Mutating a nanobody against ICEBs1 excisionase

The starting design is a nanobody that lays its three binding loops, CDR1, CDR2 and CDR3, across a mostly helical face of ICEBs1 excisionase, a protein from Bacillota. All structures and binding effects here come from computation, not experiment. Residues are numbered sequentially along each chain, not by an antibody scheme.

Target: MKKSYLTSKDVMEITGVKKAKAYEIIRGLREKSFDGKEPWGDTYEAQYIGKKVIPVSIFIKAFPHAKAAIRSME

Starting design: QVKLQQSGGGLVQPGGSLRLSCAASESNFFFDGYGWYRQAPGNQRELVATIFEFGKTYYADSVKGRFTISRDNAKNTVYLQMNNLEPGDTAVYYCNLSALDYGYRPYSYWGQGTQVTVSS

Predicted starting complex, target first:
Amino acid sequence: MKKSYLTSKDVMEITGVKKAKAYEIIRGLREKSFDGKEPWGDTYEAQYIGKKVIPVSIFIKAFPHAKAAIRSME
Amino acid sequence: QVKLQQSGGGLVQPGGSLRLSCAASESNFFFDGYGWYRQAPGNQRELVATIFEFGKTYYADSVKGRFTISRDNAKNTVYLQMNNLEPGDTAVYYCNLSALDYGYRPYSYWGQGTQVTVSS
Repeated sequence: MKKSYLTSKDVMEITGVKKAKAYEIIRGLREKSFDGKEPWGDTYEAQYIGKKVIPVSIFIKAFPHAKAAIRSME
Repeated sequence: QVKLQQSGGGLVQPGGSLRLSCAASESNFFFDGYGWYRQAPGNQRELVATIFEFGKTYYADSVKGRFTISRDNAKNTVYLQMNNLEPGDTAVYYCNLSALDYGYRPYSYWGQGTQVTVSS
């Protein structure tokens, strides 16, 4: 099934980092929208409030070379 | 500001080998990963290999088993060992460093590119 969002477990699997670092990566990308633009907007916030997930699109913007790893998970 | 200095490359015969290097001027990041990309004339730039901070790697199907990405964190350098080269591997190769700083801001840096030519 094609993923739209990544959990901390997904980030651990993609990057090889441990759980605490995966949480920090997700938190950091959620808090620091690159380009200084509005982050994910109300769709992300409404649907996933309180969840420790990140949209695949945001992760790939930060780490374009993760595309191969993400495709292997589909 | 990180600068990526690429080296290696050149002209080889089919079946030959080359080793590409990409040295980062600094690497004070919370988390990082490197990618090697290539672009042949008339084609889109394609991801060839990926290595994350702790050594997790991924490869494009077209190079799997022939290319090996590695990194030496003490030297801030990533390598691409290319074996059994084919004419289809001819391209300009680029390294990319993607990273988060300790304030969790994302950064992306590109090397200048190096030509690899595999001539029959």

In CDR1, F30 lies against target K21 and E24, while F31 spans target T15, V17, K21, I25 and F63. In CDR2, F52 and Y58 meet the target around I14, and E53 forms a salt bridge with target K21. In CDR3, L100 touches target I25, L29 and F63, and Y104 reaches target E24. Binder G33, Y37, L47, T50 and S98 surround target H65. Each mutant is compared with the template, the best design so far.

What happens when the starting design takes G33A in CDR1 and Y104F in CDR3? The predicted effect is positive. A33 keeps the backbone hydrogen bond to target H65, and its new methyl group meets target F63. F104 gives up tyrosine's hydrogen bond to target E24 but still rests against E24 and G28. The extra nonpolar contact may outweigh the lost polar ones, including binder E53's salt bridge, though neither mutation is tested alone. This mutant becomes the template.

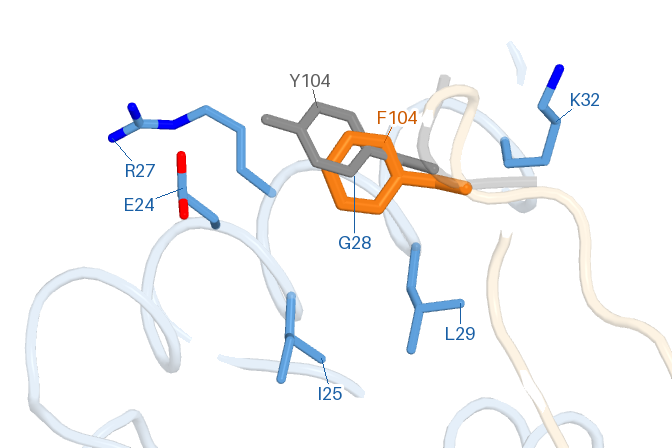
Y104F near target E24, G28 and K32, with the old side chain gray, the new one orange and target residues blue. Throughout, dashed lines are the polar contacts of just the one model drawn; the text follows the consensus of the predictions, so the two can differ.

How does the template respond to D32Q in CDR1 with G103L in CDR3? Computed binding goes down, so both are dropped. Before and after, binder position 32 only grazes target F63, and position 103 only grazes target K32. The contacts explain little, although replacing a flexible glycine could strain the loop.

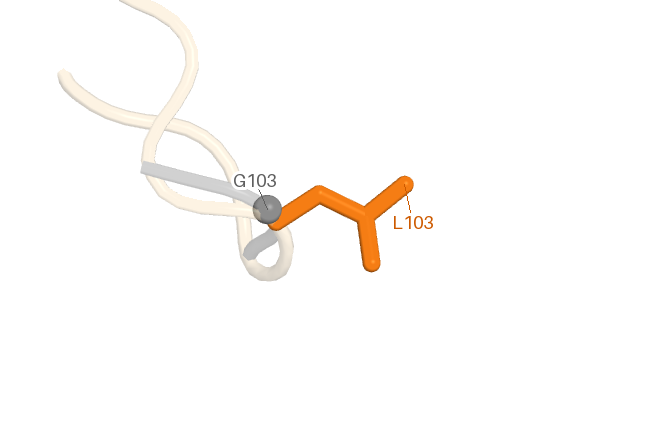
G103L, with no target residue close enough to be drawn.

What do Y34H in CDR1 and F52Y in CDR2 do together? Predicted binding is about the same, and the template stays. H34 loses tyrosine's faint touch on target H65, while Y52 lies against target I14 and T15 as phenylalanine did. Keeping an aromatic ring there seems to preserve the fit.

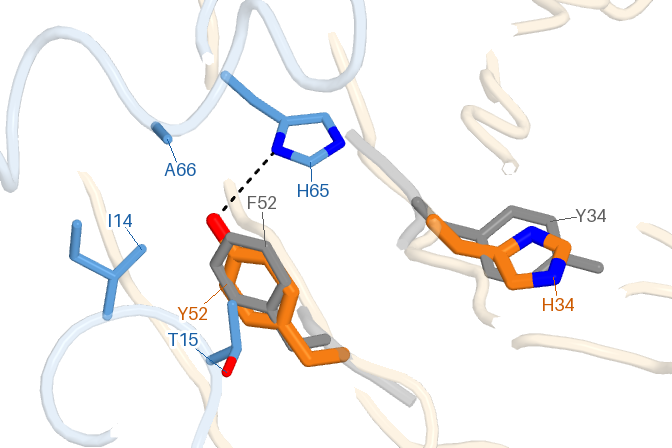
F52Y and Y34H with target I14, T15, H65 and A66.

Suppose two phenylalanines shrink, through F31L in CDR1 and F54A in CDR2: what follows? Computed binding goes up. L31 keeps target I25 and F63 but lets go of T15, V17 and K21, and A54 meets target G16 in place of V17. Binder F52 now reaches target F63, L100 reaches target A62, and E53 regains its salt bridge. Less bulk may let the neighboring side chains settle closer. Both mutations enter the template.

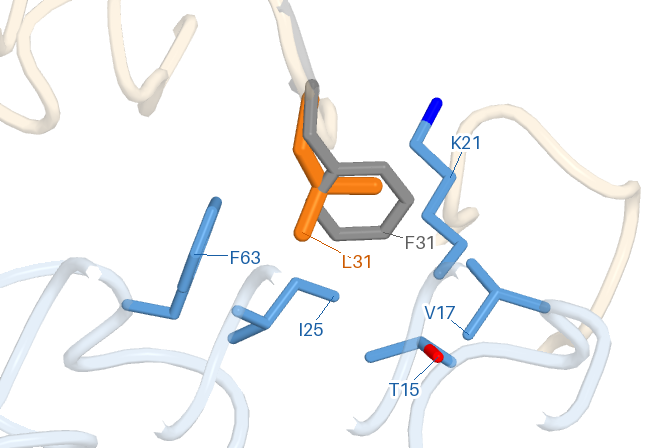
F31L among target T15, V17, K21, I25 and F63.

What comes of D32N in CDR1 paired with Y58F in CDR2? The predicted effect is neutral, and neither is kept. N32, like aspartate, hardly reaches target F63. F58 stays against target I14 and A69 but lacks the hydroxyl that bonded to the backbone of target E13 and I14. Those bonds, and binder E53's salt bridge, vanish at no evident net cost.

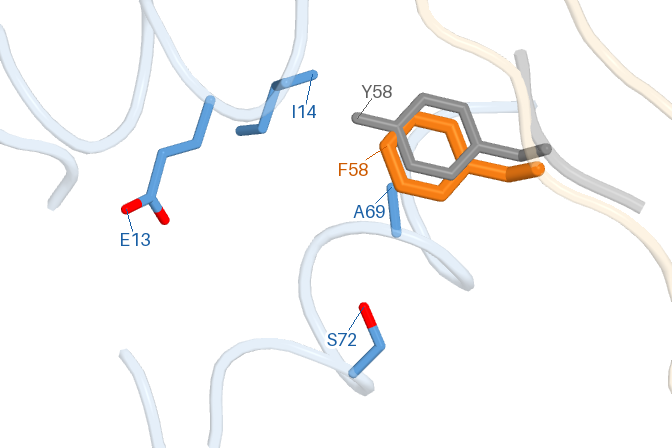
Y58F beside target E13, I14 and A69.

Which way does the prediction move with L31I in CDR1 and S98F in CDR3? The effect is negative, leaving the template as it is. I31 keeps target F63 but trades I25 for T15. F98 adds target P64 to serine's contacts with F63 and H65. Isoleucine's branching close to the backbone may fit poorly, or the new ring may crowd the site.

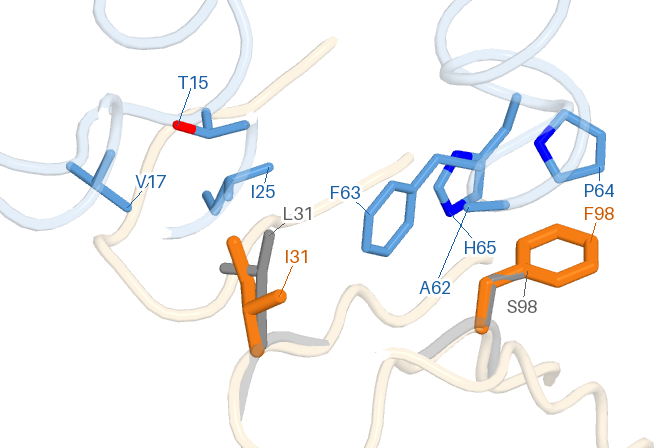
L31I and S98F with target T15, I25, F63, P64 and H65.

How about T50Q in CDR2 with L100I in CDR3? Computed binding hardly moves. Q50 hydrogen-bonds to target H65, where threonine bonded to that residue's backbone. I100 holds target L29 and F63 but loses A62. Each swap preserves the general chemistry, which may be why the pair is tolerated. Neither is carried forward.

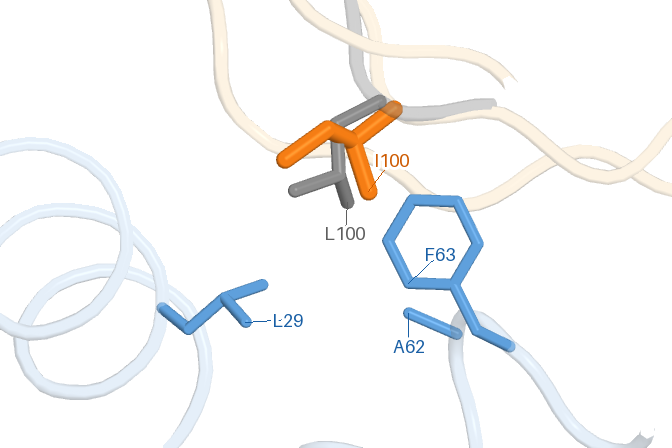
L100I next to target L29, A62 and F63.

What is the result of Y58H in CDR2 and S98D in CDR3? The mutant is predicted to bind about as well as the template, which stays. H58 keeps the ring contacts with target I14 and A69 and the bond to I14's backbone, but loses the bond to E13. D98 remains against target F63 and H65 and adds a hydrogen bond to H65. These small polar changes may offset each other or simply matter little.

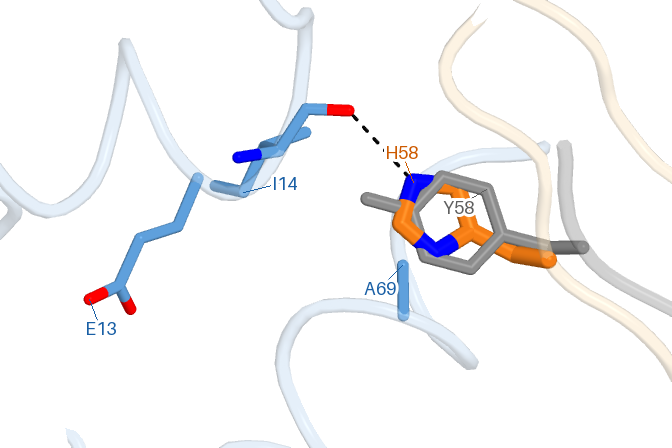
Y58H beside target E13, I14 and A69.

What if Y58F in CDR2 is combined with Y34M in CDR1? The predicted effect is positive, and this becomes the template. F58 sheds its bonds to the target backbone and leaves I14 to lie against target A68 and A69, small nonpolar partners for a ring. Binder K56 picks up target I14, while E53's salt bridge goes. M34 has no steady target contact, where tyrosine brushed H65. Since Y58F was neutral alongside D32N, methionine may help indirectly, perhaps by shaping the loops, but the contacts cannot settle this.

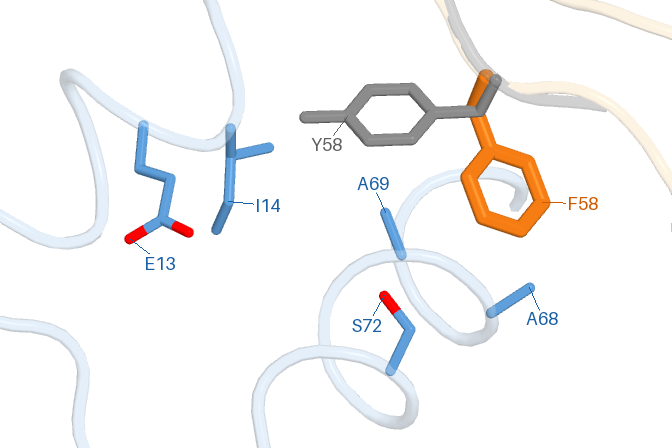
Y58F with target E13, I14, A68 and A69.

How does the design fare with F52E in CDR2 and F104N in CDR3? Computed binding goes down sharply, and the mutant cannot be placed reliably on the target. In the template, F52 covers target I14, T15, F63 and H65, and F104 lies along target E24, G28 and K32. Charged or polar replacements probably cover these surfaces poorly, though the new contacts are unknown. Both are discarded.

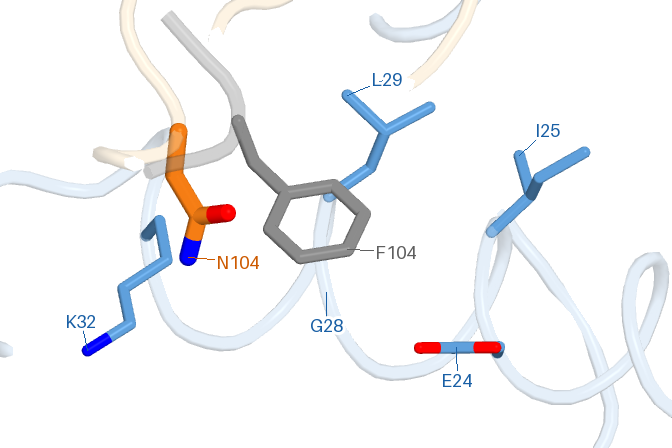
F104N laid onto the earlier design's pose, near target E24, G28 and K32.

What do T50N in CDR2 and S98D in CDR3 bring? There is no real change in predicted binding, and the template stands. N50 adds a hydrogen bond to threonine's existing contact with target H65, and D98 touches target F63 as serine did. Once again, a new bond to this histidine comes with no net gain.

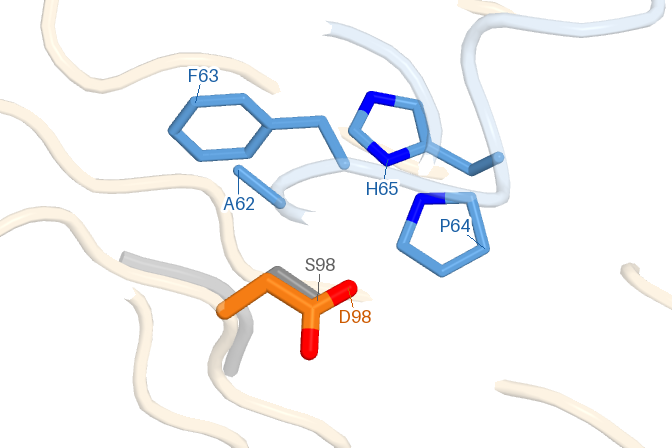
S98D near target A62, F63, P64 and H65.

What happens when L31F and F58Y restore two starting residues? The predicted effect is strongly negative, so the template is unchanged. F31 again reaches target T15, V17 and K21 as well as I25 and F63. Y58 recovers its bonds to the backbone of target E13 and I14, and leaves A68 for I14. More contacts need not mean a better fit. Because tyrosine and phenylalanine at 58 were level in one earlier pairing, the bulk at 31 is a plausible cause, though not a proven one.

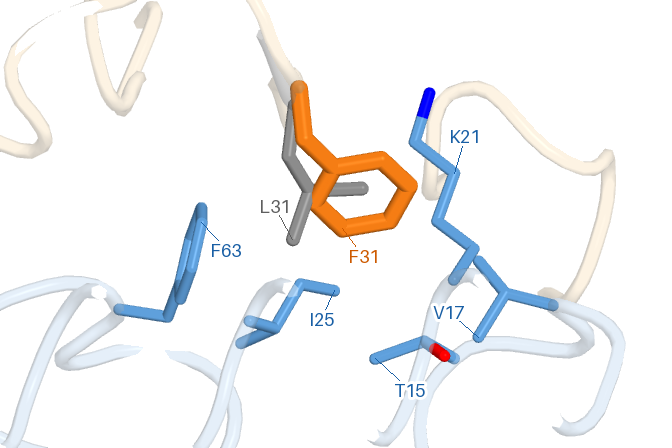
L31F among target T15, V17, K21, I25 and F63.

Where do F52K in CDR2 and F104W in CDR3 lead? They bring a large drop in computed binding, with no trustworthy placement on the target, and neither is kept. Lysine would put a charge where F52 meets target I14 and F63. Tryptophan would need more room than F104 along target E24, G28 and K32. Either could be responsible.

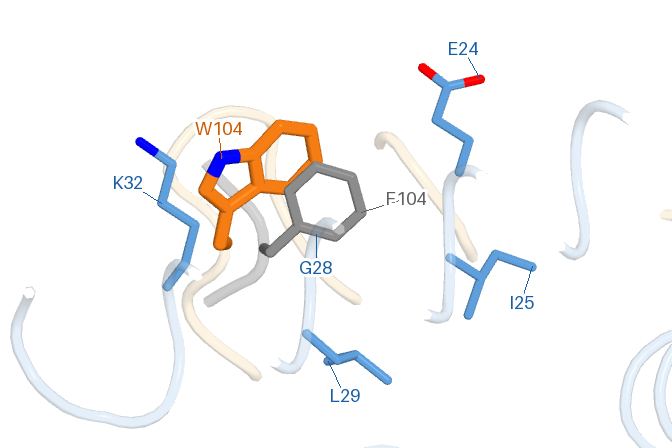
F104W laid onto the earlier design's pose, near target E24, G28 and K32.

And what of L31F in CDR1 with S98A in CDR3? Computed binding goes down, and the template stays. A98 keeps serine's contact with target F63. F31 again spreads to target T15, V17 and K21, while binder L100 loses target A62. With so mild a change at 98, suspicion falls on the larger side chain at 31.

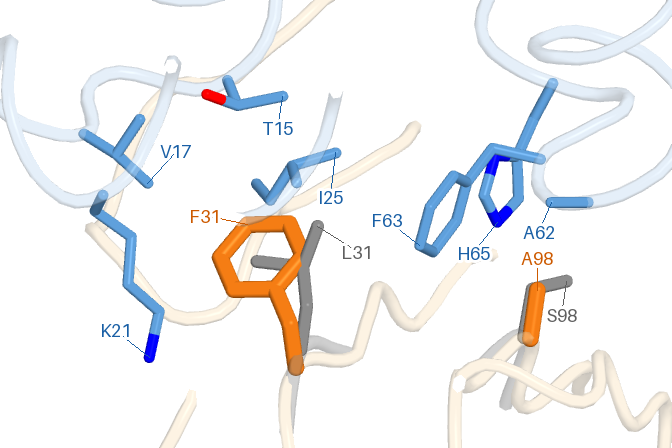
L31F and S98A with target T15, V17, K21, I25 and F63.

What is predicted for F52I in CDR2 with L100Y in CDR3? The effect is strongly negative, and the mutant's position on the target is uncertain. Isoleucine is nonpolar but lacks the flat ring that F52 sets against target I14, T15, F63 and H65. Tyrosine may be too large for L100's place among target L29, A62 and F63. The blame cannot be divided, and both are dropped.

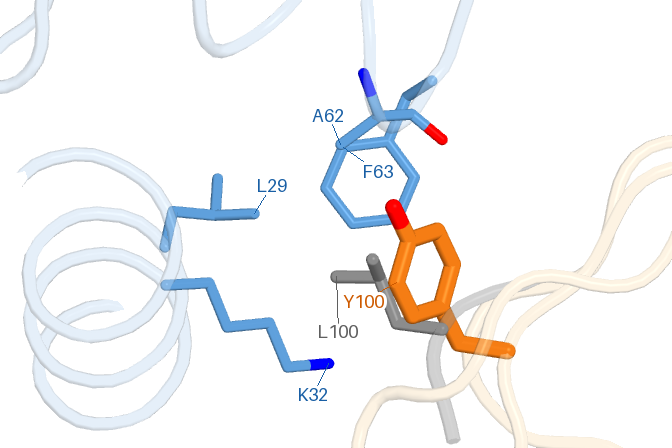
L100Y with target L29, K32, A62 and F63.

How do L31S in CDR1 and P106K in CDR3 play out? Computed binding goes down steeply, so the template remains. S31 scarcely reaches target I25 and F63, probably leaving a gap where leucine sat. K106 keeps proline's contact with target A62 and adds K61, bringing like charges together, and losing proline may also loosen the loop.

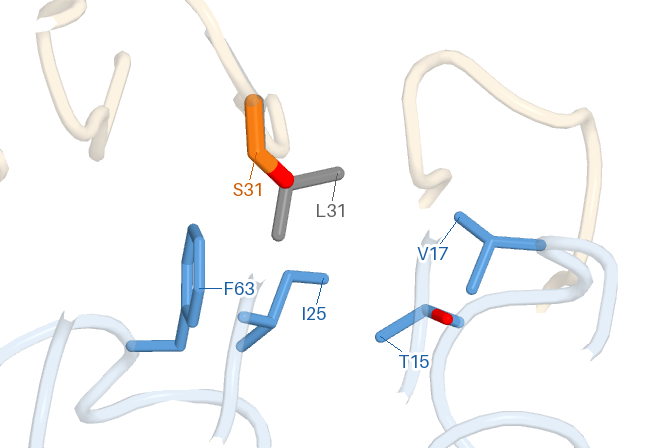
L31S near target T15, V17, I25 and F63.

What follows from L31V in CDR1 and F58H in CDR2? The predicted effect is negative, and neither is adopted. V31 still touches target I25 and F63, though a shorter side chain may fill the space less well. H58 bonds to the backbone of target I14 and lies against I14 and A69, giving up phenylalanine's contact with A68.

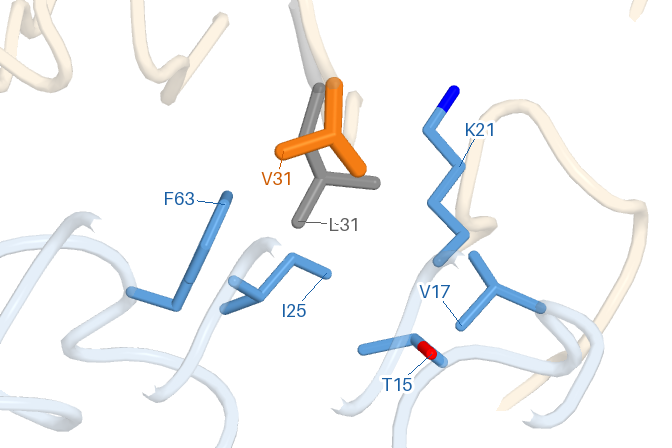
L31V among target T15, V17, K21, I25 and F63.

What about F30R in CDR1 together with F52Y in CDR2? Computed binding goes down, and the template holds. R30 keeps the backbone bond to target K21 and forms a salt bridge with E24, but loses the ring's close fit against target K21, E24 and I25. Y52 retains target I14, T15 and F63 but not H65. F52Y appeared in a neutral mutant earlier, so the lost ring at 30 seems the likelier cause.

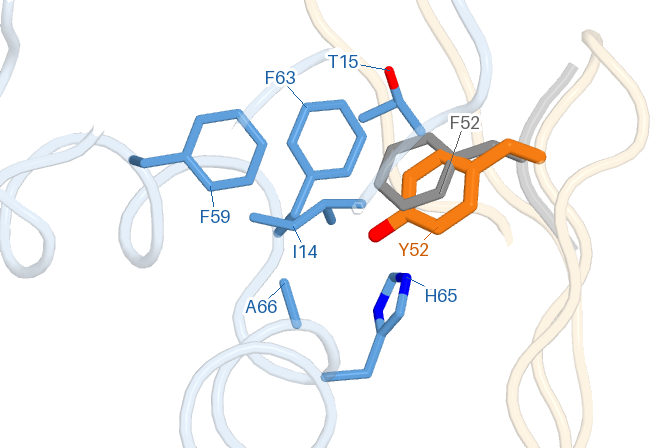
F52Y with target I14, T15, F63 and H65.

The best design overall carries F31L, G33A, Y34M, F54A, Y58F and Y104F. It is predicted to bind far better than the starting design, with a confidently modelled interface.

Final design: QVKLQQSGGGLVQPGGSLRLSCAASESNFFLDAMGWYRQAPGNQRELVATIFEAGKTFYADSVKGRFTISRDNAKNTVYLQMNNLEPGDTAVYYCNLSALDYGFRPYSYWGQGTQVTVSS

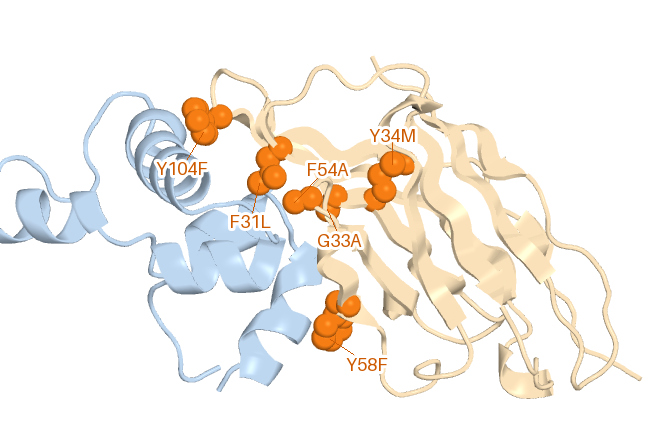
The final complex, with the target pale blue, the binder pale orange and side chains that differ from the start as orange spheres.

The predictions favor well-sized nonpolar side chains around target F63 and its neighbors I14, I25 and L29. Because mutations came in pairs, each preference is an inference. Binder position 31 does best with leucine, as mutants with phenylalanine, isoleucine, valine or serine all fare worse. Position 52 wants an aromatic ring, preferably phenylalanine, and position 100 leucine or isoleucine. Phenylalanine suits position 30 against target K21, E24 and I25, position 104 along target E24, G28 and K32, and position 58 against target A68 and A69. Alanine serves at 33 and 54, methionine at 34, and small or polar residues are tolerated at 50 and 98.

The predictions argue against a charge at 52, extra bulk at 31, 98, 100 or 104, and replacing binder G103 with leucine or P106 with lysine. They give little reason to trade a snug nonpolar fit for a hydrogen bond or salt bridge.